# A nanobody against a MarR family regulator

A proline at the start of a helix marks this site on a MarR family winged helix-turn-helix transcriptional regulator. The binder, a nanobody, lies against that helix and a neighbouring loop.

Target sequence: MLHTLAHKGPMRLTTLKASEQITQPAITQLVSRLEREGLVERQPDPEDGRAVLVRVTPAGAQIVRTRYEDRVRRFSQLIEALTPEERRTIGVALPASARMAALMDTER

Starting nanobody: QVQLQESGGGLVQPGGSLRLSCAASGDTSSIIVGGWYRQSPGKQRELVATIINEGDTHHVYSVKGRFTISRENAKNAWYLQMNSLKPEDTGVYYCHAILRSYLRSWGQGTQVTVSS

Backbone model:
Amino acid sequence: MLHTLAHKGPMRLTTLKASEQITQPAITQLVSRLEREGLVERQPDPEDGRAVLVRVTPAGAQIVRTRYEDRVRRFSQLIEALTPEERRTIGVALPASARMAALMDTER
Amino acid sequence: QVQLQESGGGLVQPGGSLRLSCAASGDTSSIIVGGWYRQSPGKQRELVATIINEGDTHHVYSVKGRFTISRENAKNAWYLQMNSLKPEDTGVYYCHAILRSYLRSWGQGTQVTVSS
Repeated sequence: MLHTLAHKGPMRLTTLKASEQITQPAITQLVSRLEREGLVERQPDPEDGRAVLVRVTPAGAQIVRTRYEDRVRRFSQLIEALTPEERRTIGVALPASARMAALMDTER
Repeated sequence: QVQLQESGGGLVQPGGSLRLSCAASGDTSSIIVGGWYRQSPGKQRELVATIINEGDTHHVYSVKGRFTISRENAKNAWYLQMNSLKPEDTGVYYCHAILRSYLRSWGQGTQVTVSS
């Protein structure tokens, strides 16, 4: 949830519920917990004053950045632990993976 | 391990000012977010403000424009300047840190009382 809010910006509870594929009580409970922890906040939707948006706080964004940095470091450690053959196998797949990403961007 | 110590609380008249201080000690390089929480009588502890860097701050709506969080990077200390205090600001104020491990560290709290 924090990752989604950090990248996509403020979202309504209904949009978050659909994105996380959970029940209304579950998303409300999760948002309330994260708000108490200072990681998200509720704010009125400026386009519709009856609706509530959920946004990530600077603290929540910092958590997302720290997790990303930790994943990058862990991935680098795993690459260093691979055999030469395993590294070559991953290297062979990189051009195809890059081409798939480029083809997806062309559809837009 | 991180230890947090608050200071600067007290009794003040409405419209007055106080400055809270939080000094961090121990493994202070592990702190990724500094902040302040408060707990009013009969209410849950609530966020007041957070700070990551000198200018990357957040204040909750009820204190925006009246309270200012700031940080002294070299001293691992952060502060809450509280101006235009109201009786509803009465409560125990807790210094708070989020660590790189995602654990949280709390101070013991300092009482702020705004009363005639």

All structures and outcomes here are computed predictions, and real binding may differ. Numbering is sequential along each chain and follows no antibody scheme.

At the outset, the binder's CDR2 covers the proline, target P58, while CDR1 and CDR3 follow the helix as far as target R67. Framework Y37 and CDR3 R104 both reach target E37. Each candidate is built on the current lead, the best design so far, and compared with it.

## CDR2 and the helix face

T57M replaces a CDR2 threonine that only grazes target P58. If it is introduced, binding is predicted to weaken, so the starting design remains the current lead. The candidate cannot be placed reliably on the target, which leaves no contacts to explain the loss.

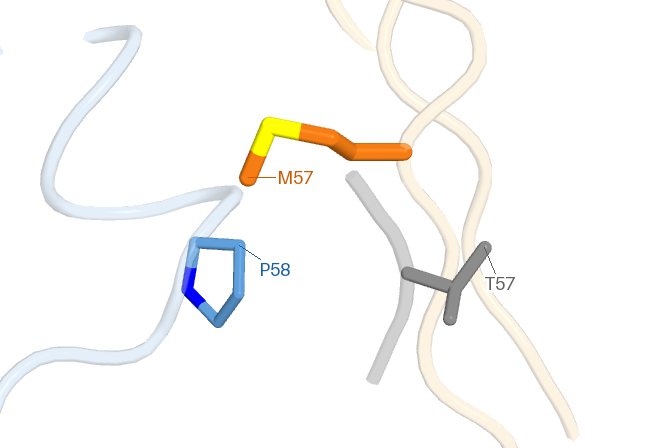
T57M near target P58, with the old side chain in gray, the new one in orange and target residues in blue. Dashes in these pictures mark polar contacts in a single prediction; the text follows the consensus of the predictions, so the two can differ.

I32F, I52M and Y102T alter all three CDRs. Binder I32 rests on target T66, I52 on target P58 and Q62, and Y102 on target I63, T66 and R67. The modelled grip loosens greatly, and the candidate is dropped. Its position on the target is uncertain. Reshaping so much of the contact surface may spoil the fit, but no single change can be blamed.

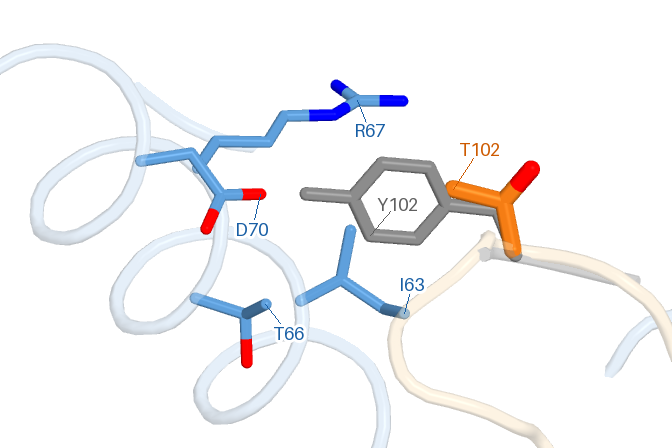
Y102T, overlaid on the earlier design's complex, with target I63, T66, R67 and D70.

## The CDR3 and CDR2 flanks

R104I removes an arginine that lies against target E37, forming a salt bridge to it and a hydrogen bond to its backbone. The change is predicted to benefit binding, and this candidate becomes the current lead. I104 makes no lasting contact, while binder V33 loses target Q62 and binder H58 loses target P58. The contacts do not explain the gain.

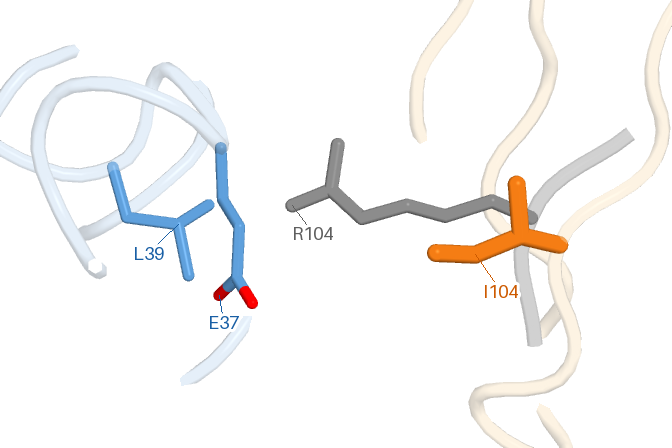
R104I with target E37 and L39.

D56L exchanges a CDR2 aspartate resting on target P58 for a hydrophobic residue of similar size. It gives a lower predicted affinity and is not kept. Leucine meets the same proline, so it may be giving up a charge for little extra packing in this setting.

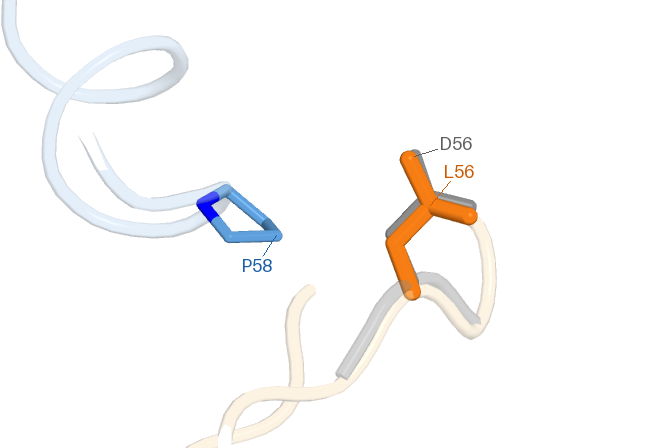
D56L beside target P58.

L103V shortens a CDR3 residue that has no consistent contact with the target. With this change, binding is expected to stay about the same, and the current lead keeps leucine. Valine makes no lasting contact either, which probably explains the indifference.

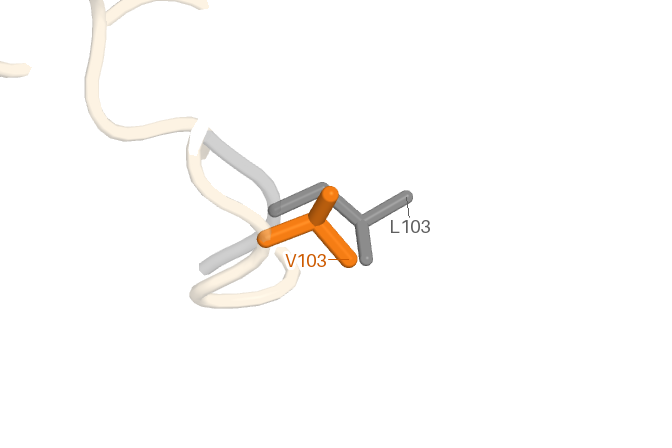
L103V, with no target residue near enough to be drawn.

D56E, H58T and Y102F come together. Binder D56 touches target P58, and H58 lies against target E41 and T57. Binder Y102 covers target I63, T66 and R67, with hydrogen bonds to target D70 and the R67 backbone. The predicted grip loosens, and the changes are discarded. E56 still meets the proline, but T58 only skims its neighbours, and F102 keeps the packing without the hydrogen bonds. Either loss could contribute.

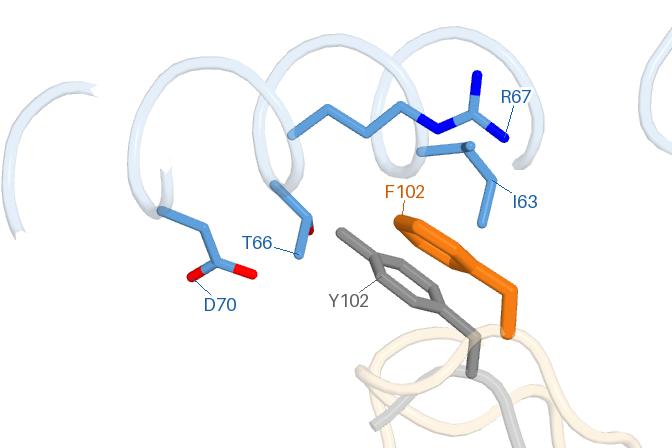
Y102F with target I63, T66, R67 and D70.

H59Q alters a CDR2 histidine with no stable partner on the target. Relative to the current lead, it is predicted to be detrimental and is left out. Glutamine finds no partner either, so the contacts offer no reason.

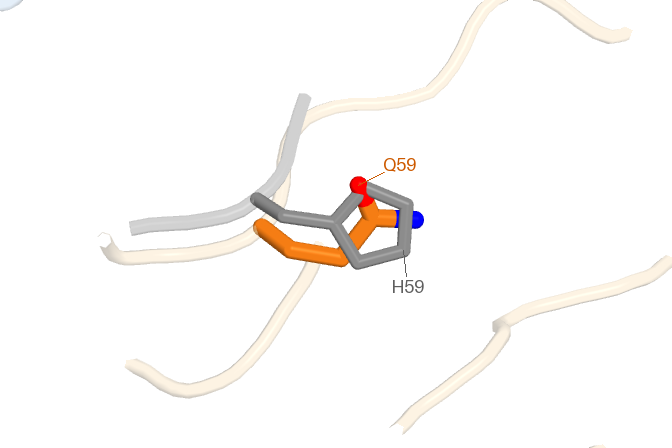
H59Q, with no target residue within drawing distance.

## CDR3 opposite target R67

Y102E puts an acid in place of the tyrosine that spans target I63, T66 and R67 and hydrogen-bonds to target D70 and the R67 backbone. Introduced into the binder, it gives an improved computed affinity and joins R104I in the current lead. E102 keeps contact with target I63 and forms a salt bridge with target R67. Pairing with that positive charge apparently outweighs the lost ring and hydrogen bonds.

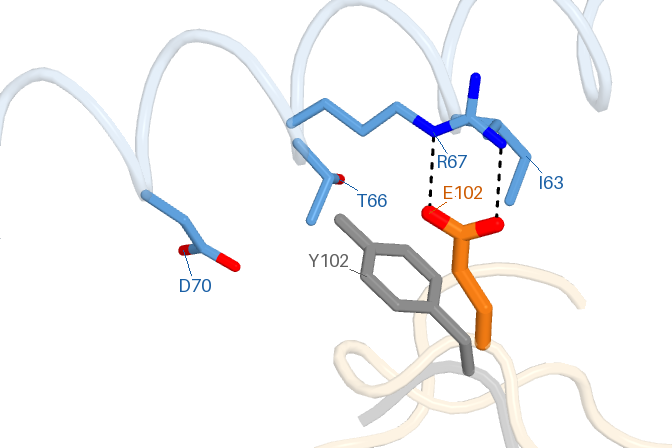
Y102E with target I63, T66, R67 and D70.

## CDR2 around target P58 and Q62

D56L is tried again, now alongside E102, with the aspartate still resting on target P58. If it is introduced here, binding is expected to weaken, so D56 stays. Leucine holds the proline contact, but binder Y37 loses its hydrogen bond to the backbone of target E37, perhaps through a small shift in how the nanobody sits.

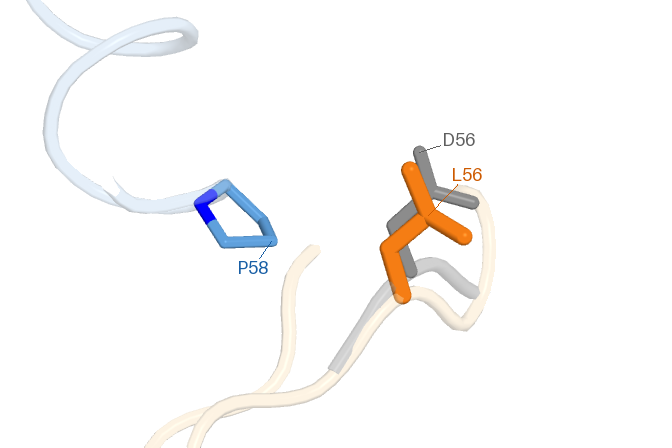
D56L next to target P58.

T57Y places a large ring where the binder's threonine just brushes target P58. The modelled grip loosens sharply, and the change is rejected. Tyrosine engages the proline no better. Binder I32 moves from target Q62 to I63 and binder H58 gains target P58, while binder L47 and D56 lose target G38 and P58, respectively. Together with T57M, this suggests that larger side chains here disturb the loop.

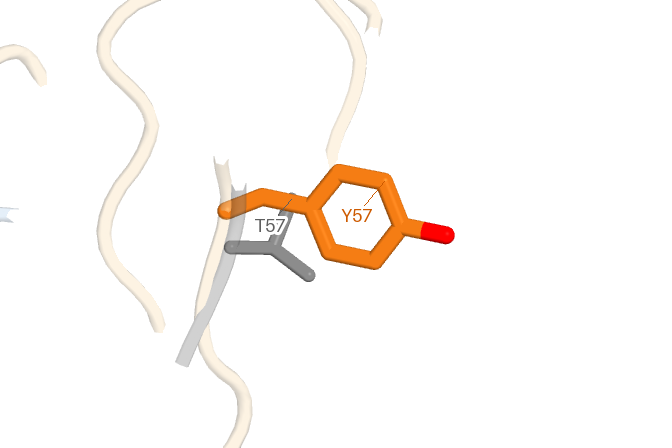
T57Y, with no target residue close enough to appear.

V33T, I52T and E54I make two hydrophobic positions more polar and an acidic one hydrophobic. Binder V33 sits on target A59, I52 sits on target P58 and Q62, and E54 lightly touches target Q62 and R65. The set is predicted to harm binding and is not adopted. Each new residue keeps those contacts. Elsewhere, binder N53 gains a hydrogen bond to target Q62 and I32 reaches target I63, but binder H58 trades target E41 for P58 and L47 leaves target G38. These shifts may matter, though their source cannot be singled out.

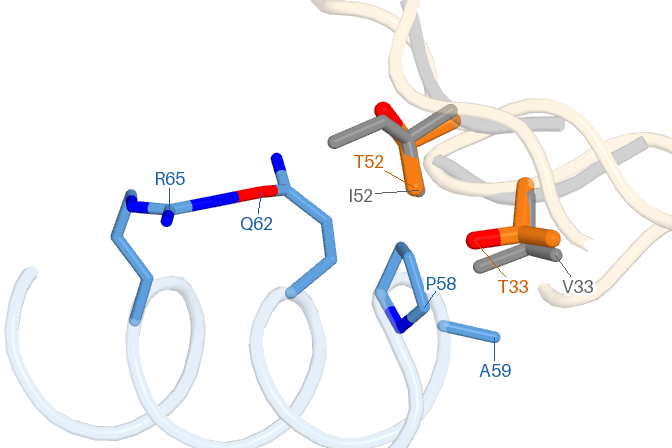
I52T and V33T with target P58, A59, Q62 and R65.

## The CDRs along the helix

I52T, E54D and E102Y span CDR2 and CDR3. Binder I52 contacts target P58 and Q62, E54 skims target Q62 and R65, and E102 touches target I63 while pairing with R67. Together the changes give a reduced predicted affinity, and the current lead stands. T52 retains only the proline, and D54 gains a salt bridge to target R65. Y102 lies on target I63 and R67 and hydrogen-bonds to the latter's backbone. Losing the R67 salt bridge is a plausible cost, given the result of Y102E alone.

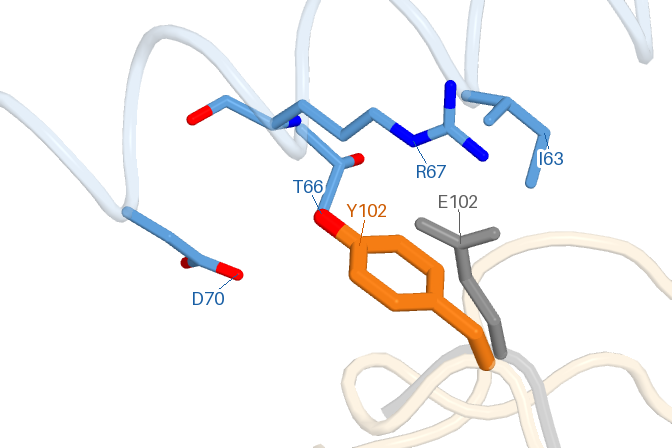
E102Y with target I63, T66, R67 and D70.

G34S is combined with I52T and E102Y. The CDR1 glycine has no regular target contact, whereas I52 meets target P58 and Q62, and E102 meets target I63 and R67. If all three are introduced, modelled binding weakens, so none is carried forward. S34 finds no partner, binder T52 and I32 both lose target Q62, and Y102 packs without a charge pair. Binder E54 gains a salt bridge to target R65, which again seems not to offset the losses.

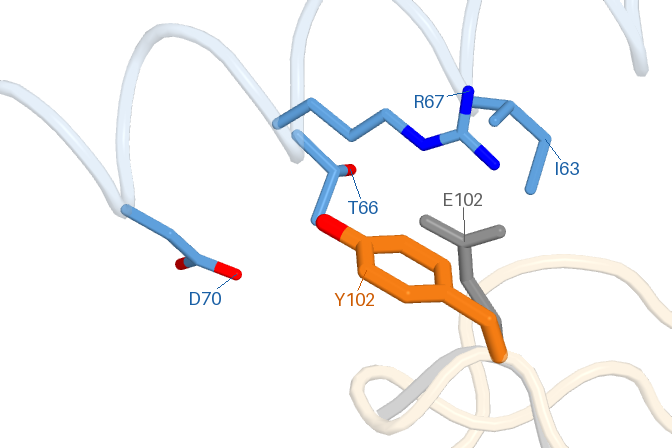
E102Y beside target I63, T66, R67 and D70.

T50H, D56E and I98F each enlarge a side chain. Binder T50 rests on target A59 and D56 on target P58, while I98 just reaches target L39 and I63. The computed grip becomes far looser, and the candidate is set aside. H50 adds target G38, E56 stays on the proline, and F98 presses against target E37, L39 and I63. Despite further packing gained along the helix, binder L47 loses target G38 and H58 loses target E41 and T57. The extra bulk may lever part of the nanobody away.

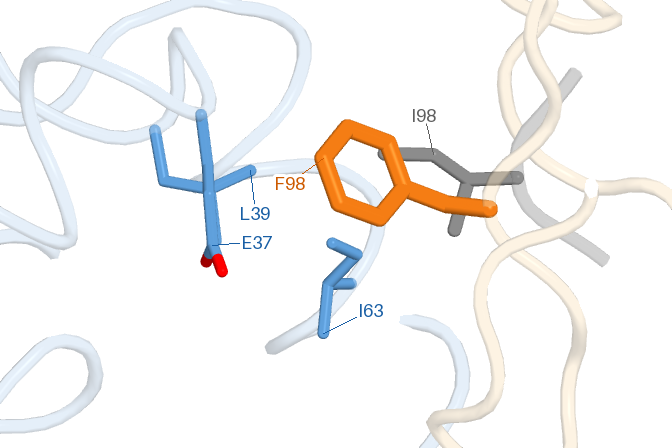
I98F with target E37, L39 and I63.

I52T, E54A and E102Y replace the binder's isoleucine on target P58 and Q62, its glutamate near target Q62 and R65, and its glutamate paired with target R67. The combination is expected to be strongly detrimental and is dropped. T52 keeps both neighbours, A54 has no lasting contact, and Y102 lies on target I63 and R67. Binder I32 shifts from target Q62 to I63. Removing two acids near target arginines may explain the size of the loss.

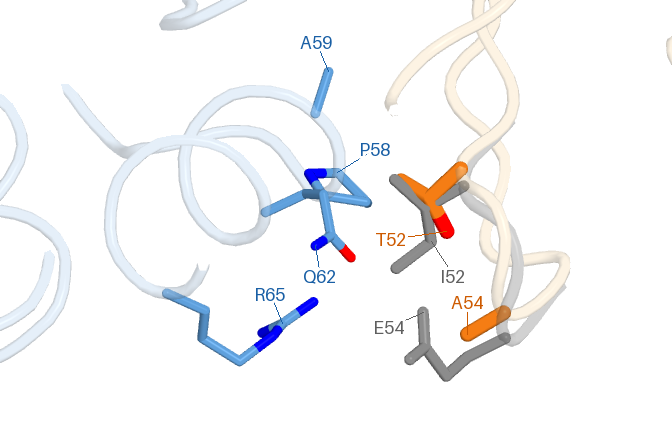
I52T and E54A with target P58, A59, Q62 and R65.

V33P, D56E and R100K change one residue in each CDR. Binder V33 touches target A59, and D56 touches target P58. Binder R100 lies along target T66 and D70 and forms salt bridges with target E69 and D70, close to the like charge of target R73. The changes give a much poorer predicted affinity and are not retained. No dependable bound arrangement emerges. Proline could distort CDR1, and lysine may not span both acids, but neither idea is tested separately.

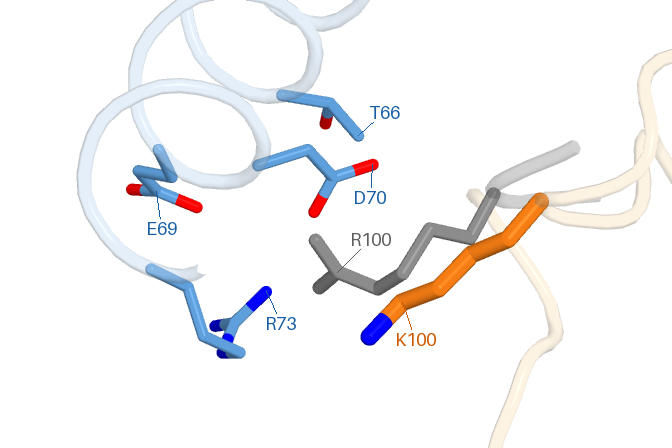
R100K, overlaid on the earlier design's complex, with target T66, E69, D70 and R73.

I52T now comes alone, trimming the side chain that meets target P58 and Q62. With it, predicted binding stays about the same, and the current lead keeps isoleucine. Threonine holds the proline and lets go of target Q62, so that contact appears dispensable. The earlier losses involving I52T therefore probably arise from the accompanying changes or their combination.

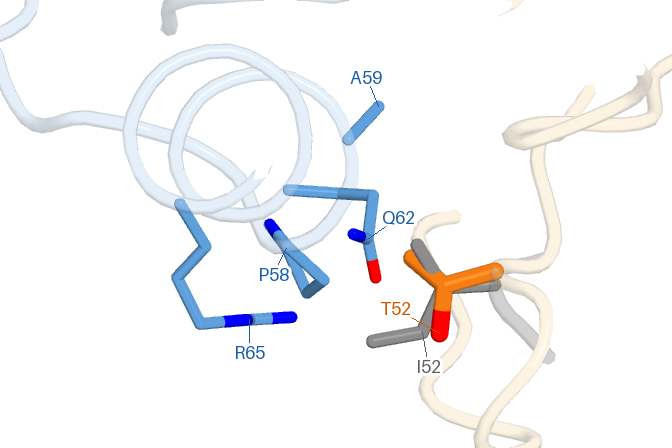
I52T with target P58, A59, Q62 and R65.

## The CDR2 edge and the target's acidic residues

E54D, D56L and I104R are made together. Binder E54 grazes target Q62 and R65, D56 rests on target P58, and I104 has no settled contact. The predicted grip tightens, and this candidate becomes the current lead. D54 only brushes target R65, L56 stays on the proline, and the restored R104 lies against target E37 and forms a salt bridge with it. That bridge may help, yet both leucine at 56 and arginine at 104 fare worse in the earlier single comparisons. The gain seems to depend on context and cannot be assigned to one change.

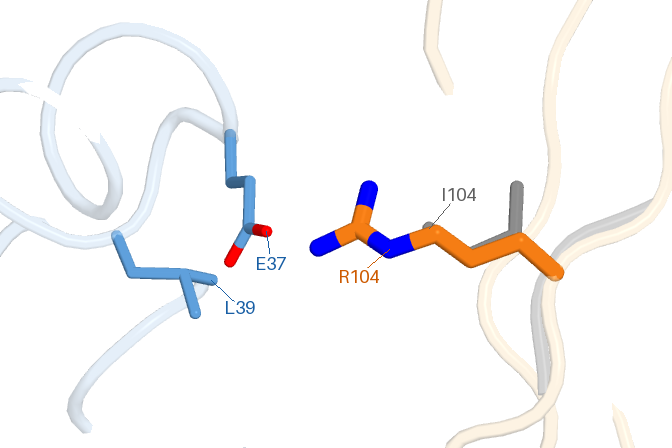
I104R with target E37 and L39.

L56Y, T57L and R100K alter the binder's leucine on target P58, the threonine at that proline's edge, and the arginine bridging target E69 and D70. They are predicted to be highly detrimental, and the current lead is unchanged. Y56 keeps the proline, L57 has no stable contact, and K100 touches target T66 but loses both salt bridges while staying near target R73. Binder I98 gains target L39 and I63, whereas binder Y37, L47 and H58 lose contacts with target E37, G38 and E41, respectively. The missing bridges and the larger residue at 57 are both plausible causes.

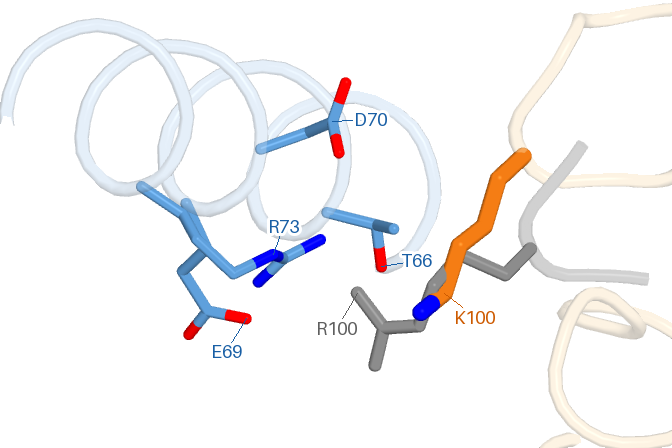
R100K with target T66, E69, D70 and R73.

## The whole interface

The best design overall comes from the E54D, D56L and I104R candidate. Since position 104 is back to arginine, it differs from the start by E54D, D56L and Y102E. It is predicted to bind far better than the starting nanobody, with moderate confidence in the modelled interface.

Final nanobody: QVQLQESGGGLVQPGGSLRLSCAASGDTSSIIVGGWYRQSPGKQRELVATIINDGLTHHVYSVKGRFTISRENAKNAWYLQMNSLKPEDTGVYYCHAILRSELRSWGQGTQVTVSS

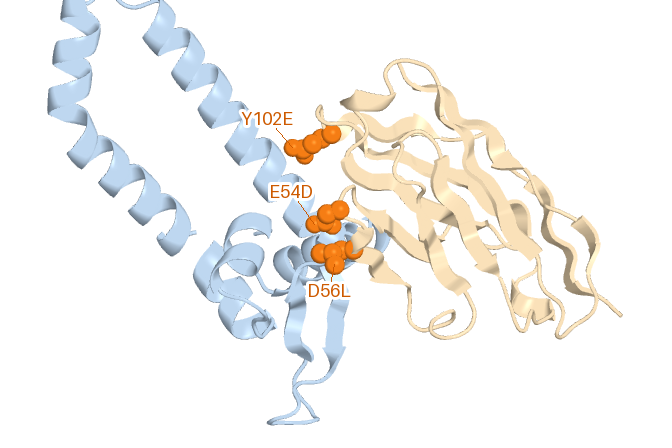
The final complex, with the target in pale blue, the binder in pale orange and the side chains that differ from the start as orange spheres.

The predictions favor a CDR3 whose charges complement the target's. Glutamate at binder 102, opposite target R67, has the clearest support because it is tested alone. Arginine at binder 100 pairs with target E69 and D70, and both candidates with lysine there fare far worse, though each carries other changes. Arginine at binder 104 pairs with target E37, but its value appears to depend on the rest of the sequence.

Along the helix from target P58 to T66, the favored design uses moderately sized aliphatic side chains at binder 32, 33 and 52, with threonine tolerated at 52. Leucine at 56 is favored only in the company of D54 and R104, and an acid at 54 stays near target R65. Beside the helix, binder Y37 hydrogen-bonds to the backbone of target R36 and E37, L47 covers target G38, and H58 hydrogen-bonds to target E41. Several weaker candidates lose contacts at these three positions.

The predictions argue against enlarging binder T57, swapping H59 for glutamine, crowding positions 50 and 98 together, or giving up the charge pairs at 100 and 102.